Student: The target is a putative Fe-Mo cluster-binding NifX family protein from Parvibacter caecicola: MKIAVACEGGGVVSSKPGHCSSFVCYTVDKGIVTDCRNLPVFDNTPQKAAGILKALGLDALIAAGIDDELSQDLSDGQIEVVLRDGGAVREELEDYLNCLMSGEEEDYLD

The starting binder is a 63-residue minibinder: SAERALLKRILKIYLPDATDAEIDELMRRLAASGYKPNSPEYNALMLKLMREVHDAVEARKAN

The predicted pose of the binder on its target:
Amino acid sequence: MKIAVACEGGGVVSSKPGHCSSFVCYTVDKGIVTDCRNLPVFDNTPQKAAGILKALGLDALIAAGIDDELSQDLSDGQIEVVLRDGGAVREELEDYLNCLMSGEEEDYLD
Amino acid sequence: SAERALLKRILKIYLPDATDAEIDELMRRLAASGYKPNSPEYNALMLKLMREVHDAVEARKAN
Repeated sequence: MKIAVACEGGGVVSSKPGHCSSFVCYTVDKGIVTDCRNLPVFDNTPQKAAGILKALGLDALIAAGIDDELSQDLSDGQIEVVLRDGGAVREELEDYLNCLMSGEEEDYLD
Repeated sequence: SAERALLKRILKIYLPDATDAEIDELMRRLAASGYKPNSPEYNALMLKLMREVHDAVEARKAN
């Protein structure tokens, strides 16, 4: 599966994925991260962000917040929006993966 | 390669008014840099080159 985390500078999860510094893109196989790419964001708009995230072929986006329009656009594209408290990118990814392995999942549509 | 094709698609999304030649030159300069993909230096160069192309596109639109 492919998961992106919206990042601010310094490796912190962003509350504004349409206007953030980068997306850290993880490939996860059986709970194990097999690849990690940091994609810098350029000339932010919600429309460009949605296009980028769809082009990456993501299953989920982790963010600390998201506006309703971007959230709906990603859900229409079959990308789950996962809202977490702001924190270190890797810690929030690991928390999400642990929730998946325990069989507890929350669907987010705001 | 699949990675090159994805990068080109991403660059076209960020720079929709850039020509294919401008995108191809950007990608050539990244490849010629010698930086490892996904390194801080590679990503910093990518942002710099995207800014340069963006500014050139905006300058010709403003004429």

Where do they meet?

Tutor: The binder's helix 1 lies against a target helix carrying K48, I52 and A55. Its helix 3 covers the target's P40 and F42, where a strand runs into a loop. The structures are models, and each verdict on binding is a prediction drawn from them, not a measurement.

Student: The first mutant is I13L. In helix 1, I13 touches the target's K48, G51 and I52.

Tutor: Predicted affinity falls sharply, and the model cannot place the binder reliably. Leucine is just as hydrophobic, so isoleucine's shape probably matters.

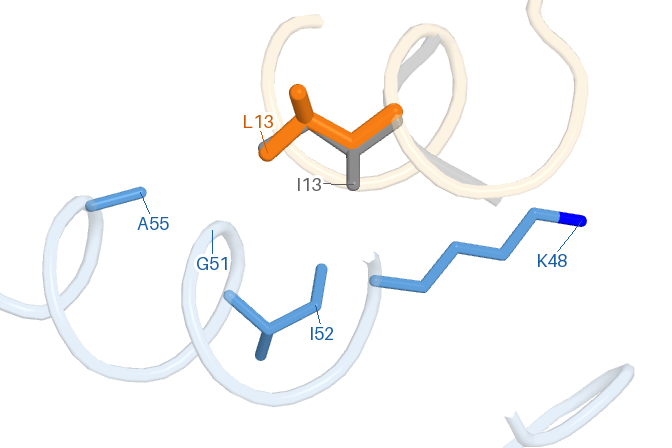
I13L overlaid on the earlier pose near target K48, G51 and I52, with the old side chain gray, the new one orange and the target blue. Each close-up shows one of several predicted models, with close polar atoms joined by dashes; the text counts only contacts that most of the models share.

Student: What about L6M/Y14R? L6 rests on the target's A55, while Y14 contacts its V41, F42 and I52 and hydrogen-bonds to K48 through backbone.

Tutor: It is predicted to bind far more weakly, with no dependable pose. A charge among those nonpolar residues may be costly, though L6M could contribute.

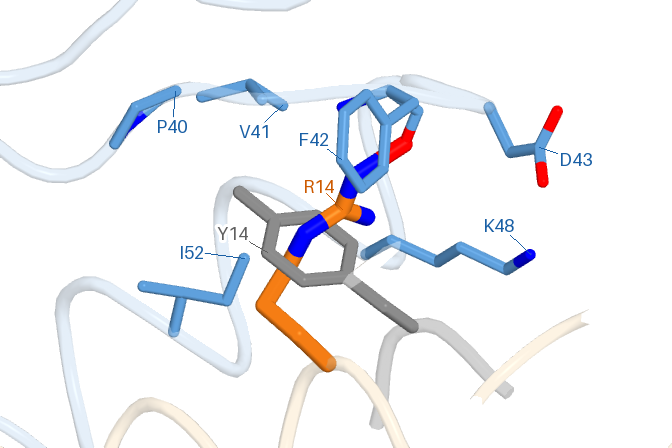
Y14R near target V41, F42, K48 and I52.

Student: And L6W/Y14K, at the same positions?

Tutor: This too is computed to be very unfavorable, and its placement is uncertain. Lysine repeats the positive charge, while tryptophan adds bulk.

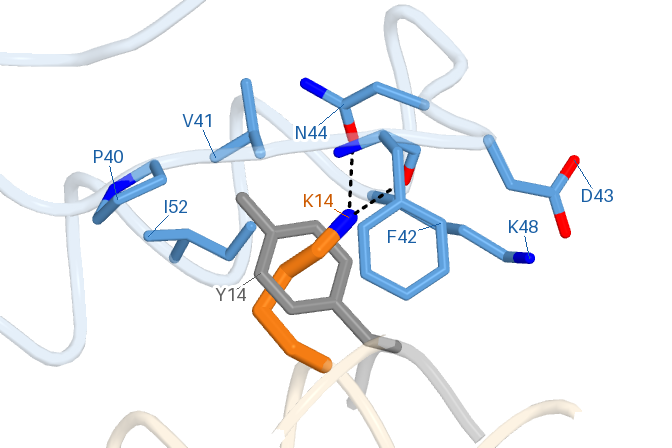
Y14K near target V41, F42, K48 and I52.

Student: Next is N38D/M50T. The binder's loop residue N38 hydrogen-bonds to the backbone of target C36 and N38, and M50 in helix 3 touches target F42.

Tutor: It is less likely to bind, by the model, and no clear pose emerges. Aspartate lacks asparagine's hydrogen-bond donor and threonine has less reach than methionine, so either could be responsible.

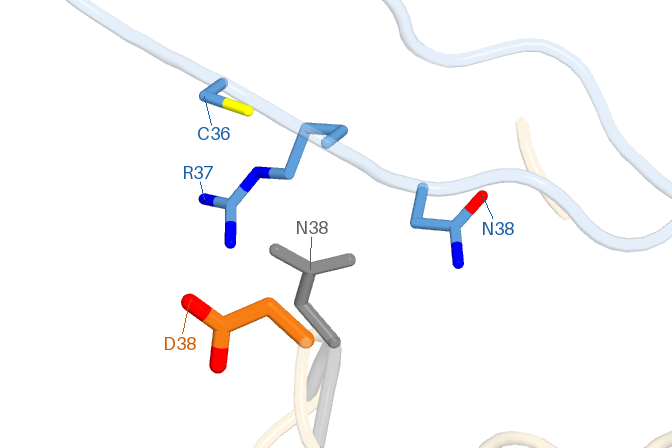
N38D overlaid on the earlier pose near target C36, R37 and N38.

Student: I13Y/L47A changes I13 along with L47, which covers the target's P40 and F42.

Tutor: Predicted affinity falls steeply, leaving the pose unresolved. Tyrosine may crowd the target helix, and alanine may leave a gap.

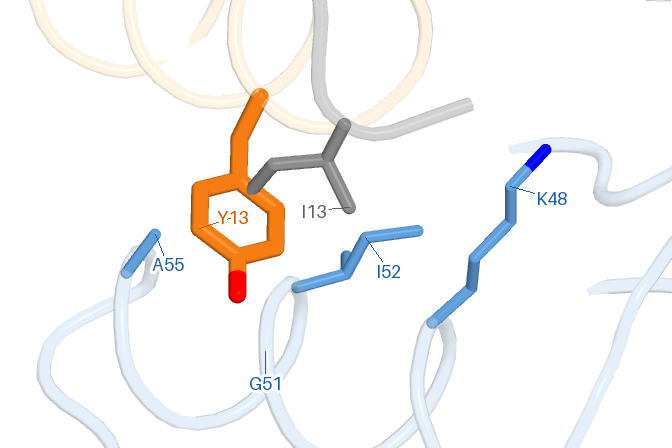
I13Y near target K48, G51, I52 and A55.

Student: What does L6E do alone, replacing the leucine against target A55?

Tutor: It is predicted to bind more tightly and becomes the parent sequence. E6 only grazes the target's K2, but the binder shifts: I10 moves from target L39 to R37, I13 reaches A55, and E3 loses its salt bridge to R37. An acid plausibly suits this basic edge, though the shift blurs the cause.

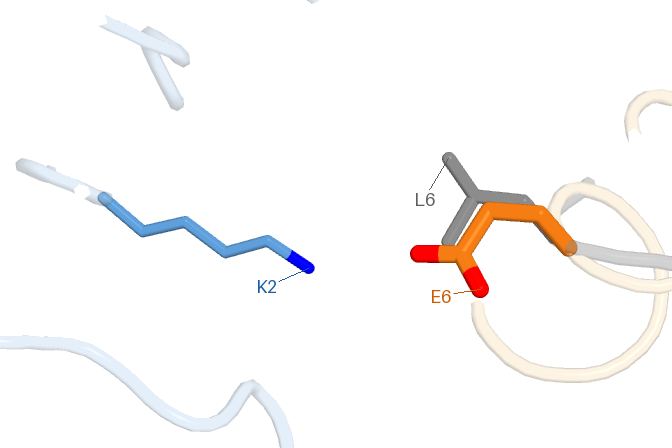
L6E near target K2, with the old binder overlaid on the new pose.

Student: Then I10Y, at the helix 1 residue now touching target R37?

Tutor: The substitution is computed to be highly unfavorable, with no trustworthy pose. The ring is probably too large for this spot.

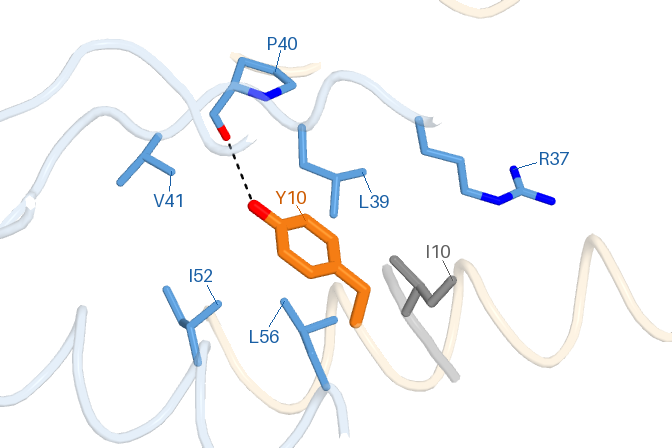
I10Y near target R37, L39, I52 and L56.

Student: How about Y14I/M50F? Y14 now contacts the target's L39, P40, V41, I52 and L56, and M50 its L39, P40 and F42.

Tutor: Predicted affinity falls a long way. I14 loses P40 and L56, and F50 loses L39. Both stay hydrophobic, so their stiffer shapes may fit poorly, but their effects can't be separated.

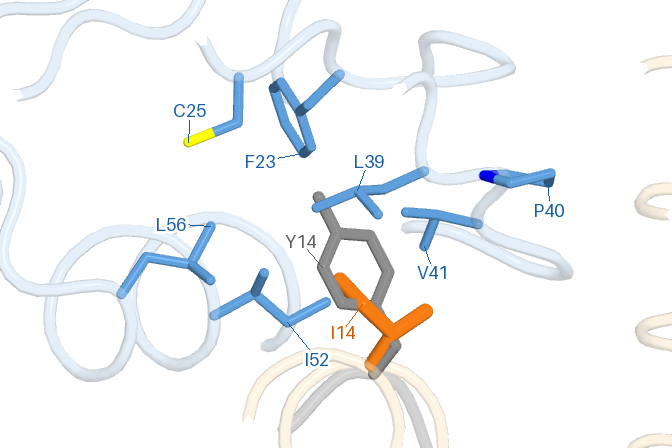
Y14I near target L39, P40, V41, I52 and L56.

Student: R51Y/H54I is in helix 3. Both original residues touch target F42, and H54 also hydrogen-bonds to target D43.

Tutor: By the model, it is much less likely to bind, and it finds no settled position. Isoleucine cannot make that hydrogen bond, and the charge at 51 is gone too.

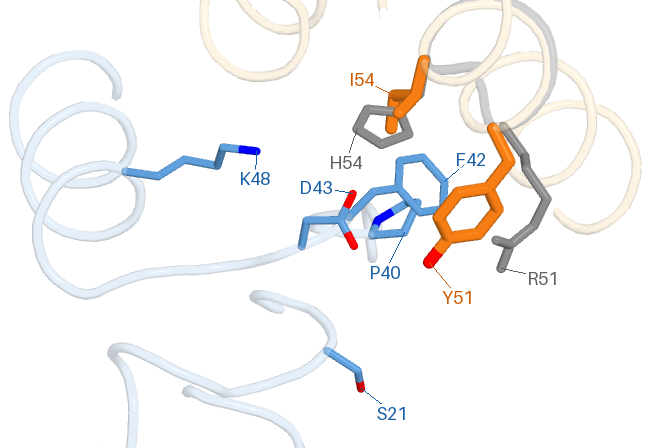
R51Y/H54I overlaid on the earlier pose near target F42 and D43.

Student: Y14Q/H54Y replaces that histidine and the tyrosine on the target's nonpolar patch.

Tutor: Predicted affinity falls. Q14 hydrogen-bonds to target K48 and the P40 backbone but leaves L39 and L56, while Y54 keeps F42 and loses D43. The new bonds apparently don't repay those losses.

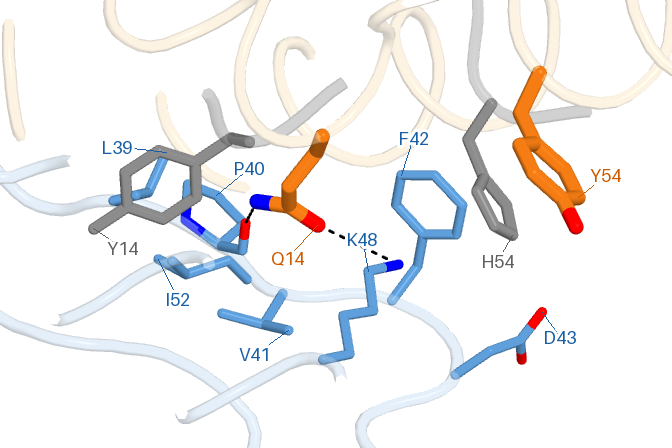
Y14Q/H54Y near target L39, P40, F42, D43 and K48.

Student: What about R51L alone, against target F42?

Tutor: It is predicted to bind much more weakly, with an uncertain pose. Hydrophobicity evidently isn't enough here; a long, positive side chain may suit the aromatic ring and neighboring target D43.

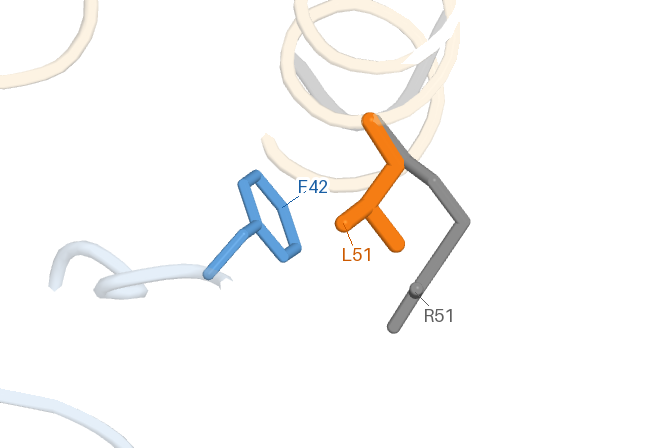
R51L overlaid on the earlier pose near target F42.

Student: A2P/R51K changes the same arginine, plus A2, which has no lasting target contact.

Tutor: Predicted affinity rises, and this becomes the parent sequence. K51 still touches target F42 and keeps the charge, while P2 stays off the interface. The contacts don't explain the gain or show which substitution earns it.

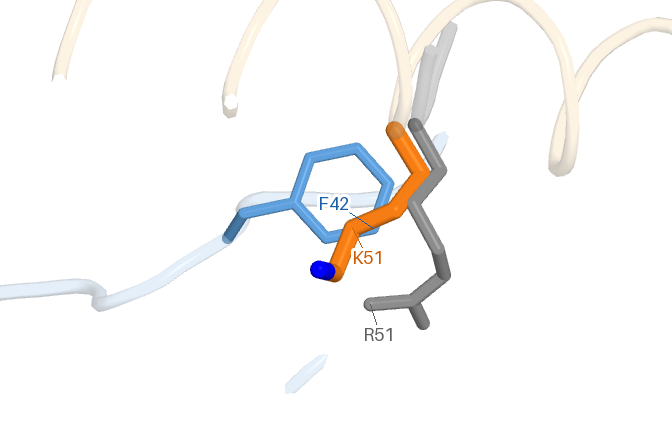
R51K near target F42.

Student: Next is I13G/Y14H. I13 now meets the target's I52, A55 and L56, and Y14 adds a hydrogen bond to the target's F23 backbone to its nonpolar contacts.

Tutor: The pair is computed to be strongly unfavorable, and the model can't settle on a pose. Glycine removes a side chain and may loosen the helix, while histidine is fairly polar for this patch.

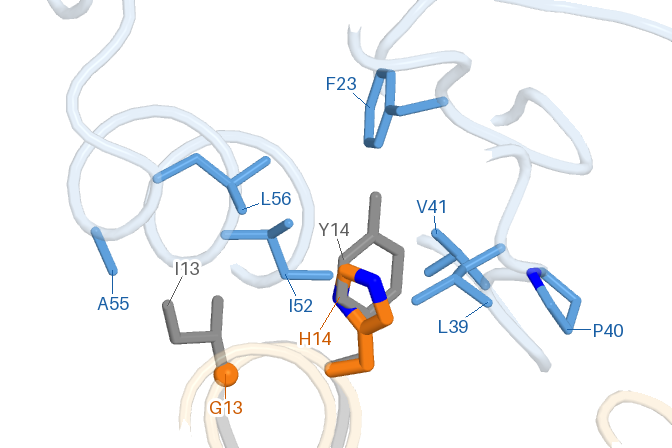
I13G/Y14H overlaid on the earlier pose near target F23, L39, I52, A55 and L56.

Student: And I13M/H54D, changing that isoleucine and the partner of target D43?

Tutor: Predicted affinity falls sharply, again without a reliable pose. Aspartate could repel D43, and methionine may lack the shape needed at 13.

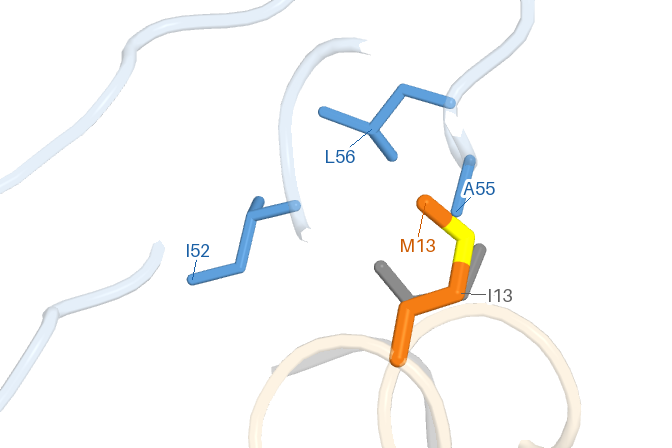
I13M overlaid on the earlier pose near target I52, A55 and L56.

Student: E6 now forms a salt bridge with target K2. What does E6Y do?

Tutor: It is far less likely to bind, by the model, and its placement is doubtful. Tyrosine cannot form that bridge, which supports the idea that this edge favors an acid.

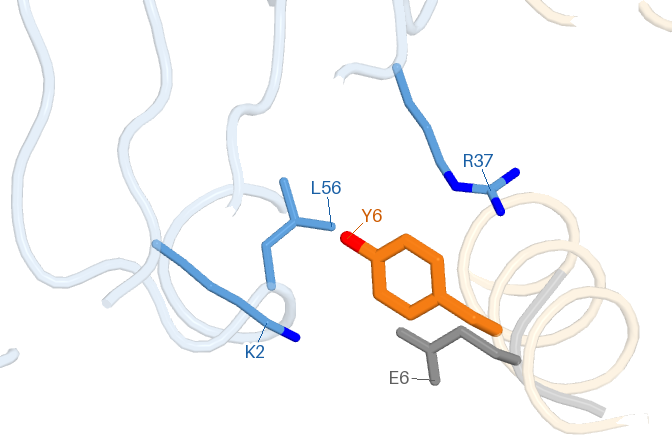
E6Y near target K2, R37 and L56.

Student: Y14M/S33A replaces the tyrosine against target L39, I52 and their neighbors, plus S33 in helix 2, which has no steady contact.

Tutor: This mutant is predicted to bind more tightly and is the new parent sequence. M14 touches only L39 and I52, while I10 gains target L39 and R9 hydrogen-bonds to the target's A55 backbone. A flexible, nonpolar side chain may let helix 1 settle better, although A33, still off the interface, might help by stabilizing its helix.

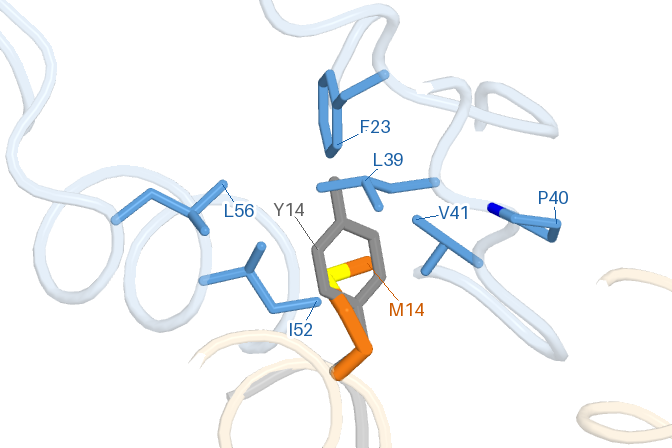
Y14M near target F23, L39, I52 and L56.

Student: What about P37E/L47E? The binder's P37 is in a loop with no stable contact, and L47 covers target P40 and F42.

Tutor: Predicted affinity is about unchanged, so the parent sequence stays. E37 remains out of contact, and E47 keeps both partners, perhaps through the nonpolar stem of its side chain.

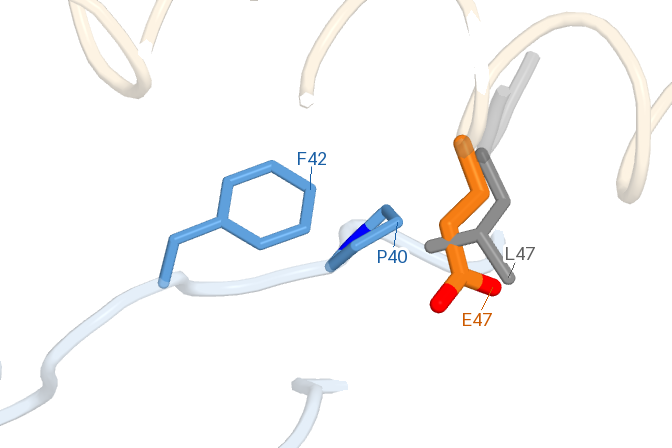
L47E near target P40 and F42.

Student: Then E6P/R9E. E6 pairs with target K2, while R9 sits near that same positive charge and bonds to the A55 backbone.

Tutor: It is predicted to bind more weakly. P6 just brushes target R37, and E9 holds no contact. The lost salt bridge, or proline straining the helix, could explain it.

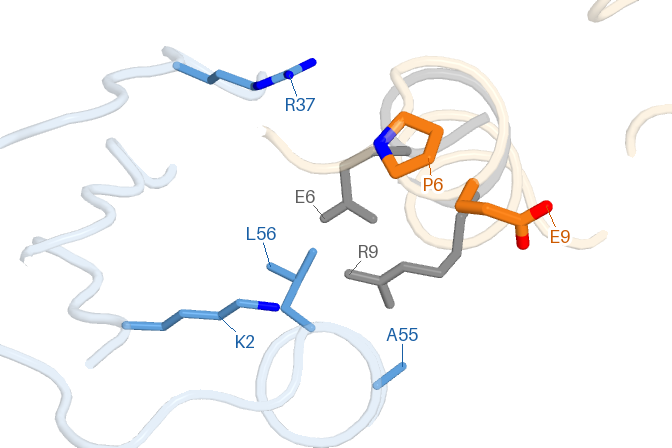
E6P/R9E near target K2, R37 and A55.

Student: And R9E alone, at that arginine beside target K2 and A55?

Tutor: It is computed to be roughly neutral and isn't kept. E9 has no steady partner, and E6 switches its salt bridge from target K2 to R37. Relieved repulsion may offset the lost hydrogen bond, and E6P looks like the main cause of the previous drop.

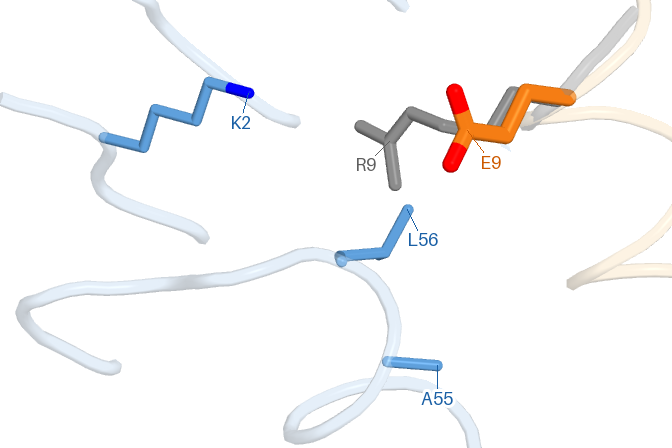
R9E near target K2, A55 and L56.

Student: Which design is best overall?

Tutor: The one carrying A2P/L6E/Y14M/S33A/R51K, predicted to bind far more tightly than the start, with a confidently modeled interface: SPERAELKRILKIMLPDATDAEIDELMRRLAAAGYKPNSPEYNALMLKLMKEVHDAVEARKAN

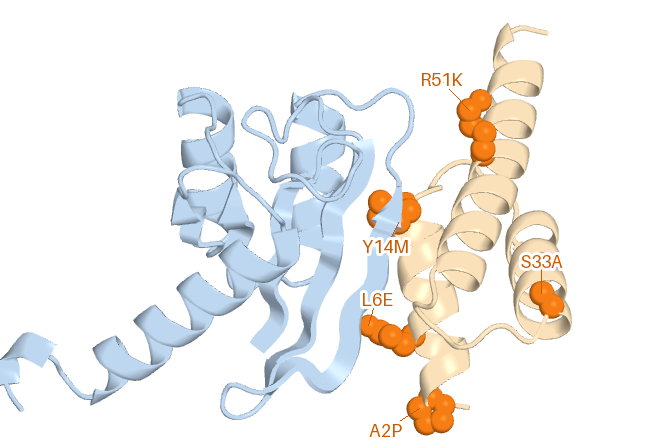
The final complex, with the target pale blue, the binder pale orange and the side chains that differ from the start as orange spheres.

Student: So what does this target want from a binder?

Tutor: The predictions favor nonpolar helix 1 residues against the target's L39, I52, A55 and L56: isoleucine at 10 and 13, and methionine at 14, though that arrives with S33A. They also favor glutamate at 6, near the target's K2 and R37.

In helix 3, they favor covering target P40 and F42 with leucine or glutamate at 47 and methionine at 50, with lysine or arginine at 51 against F42 and histidine at 54 bonding to D43. Binder positions 9 and 37 look tolerant.

They argue against tyrosine at 6 or 10, leucine at 51, and even a conservative swap at 13. On the weaker evidence of paired substitutions, they also disfavor proline at 6, positive or strongly polar residues at 14, and replacing M50 or H54.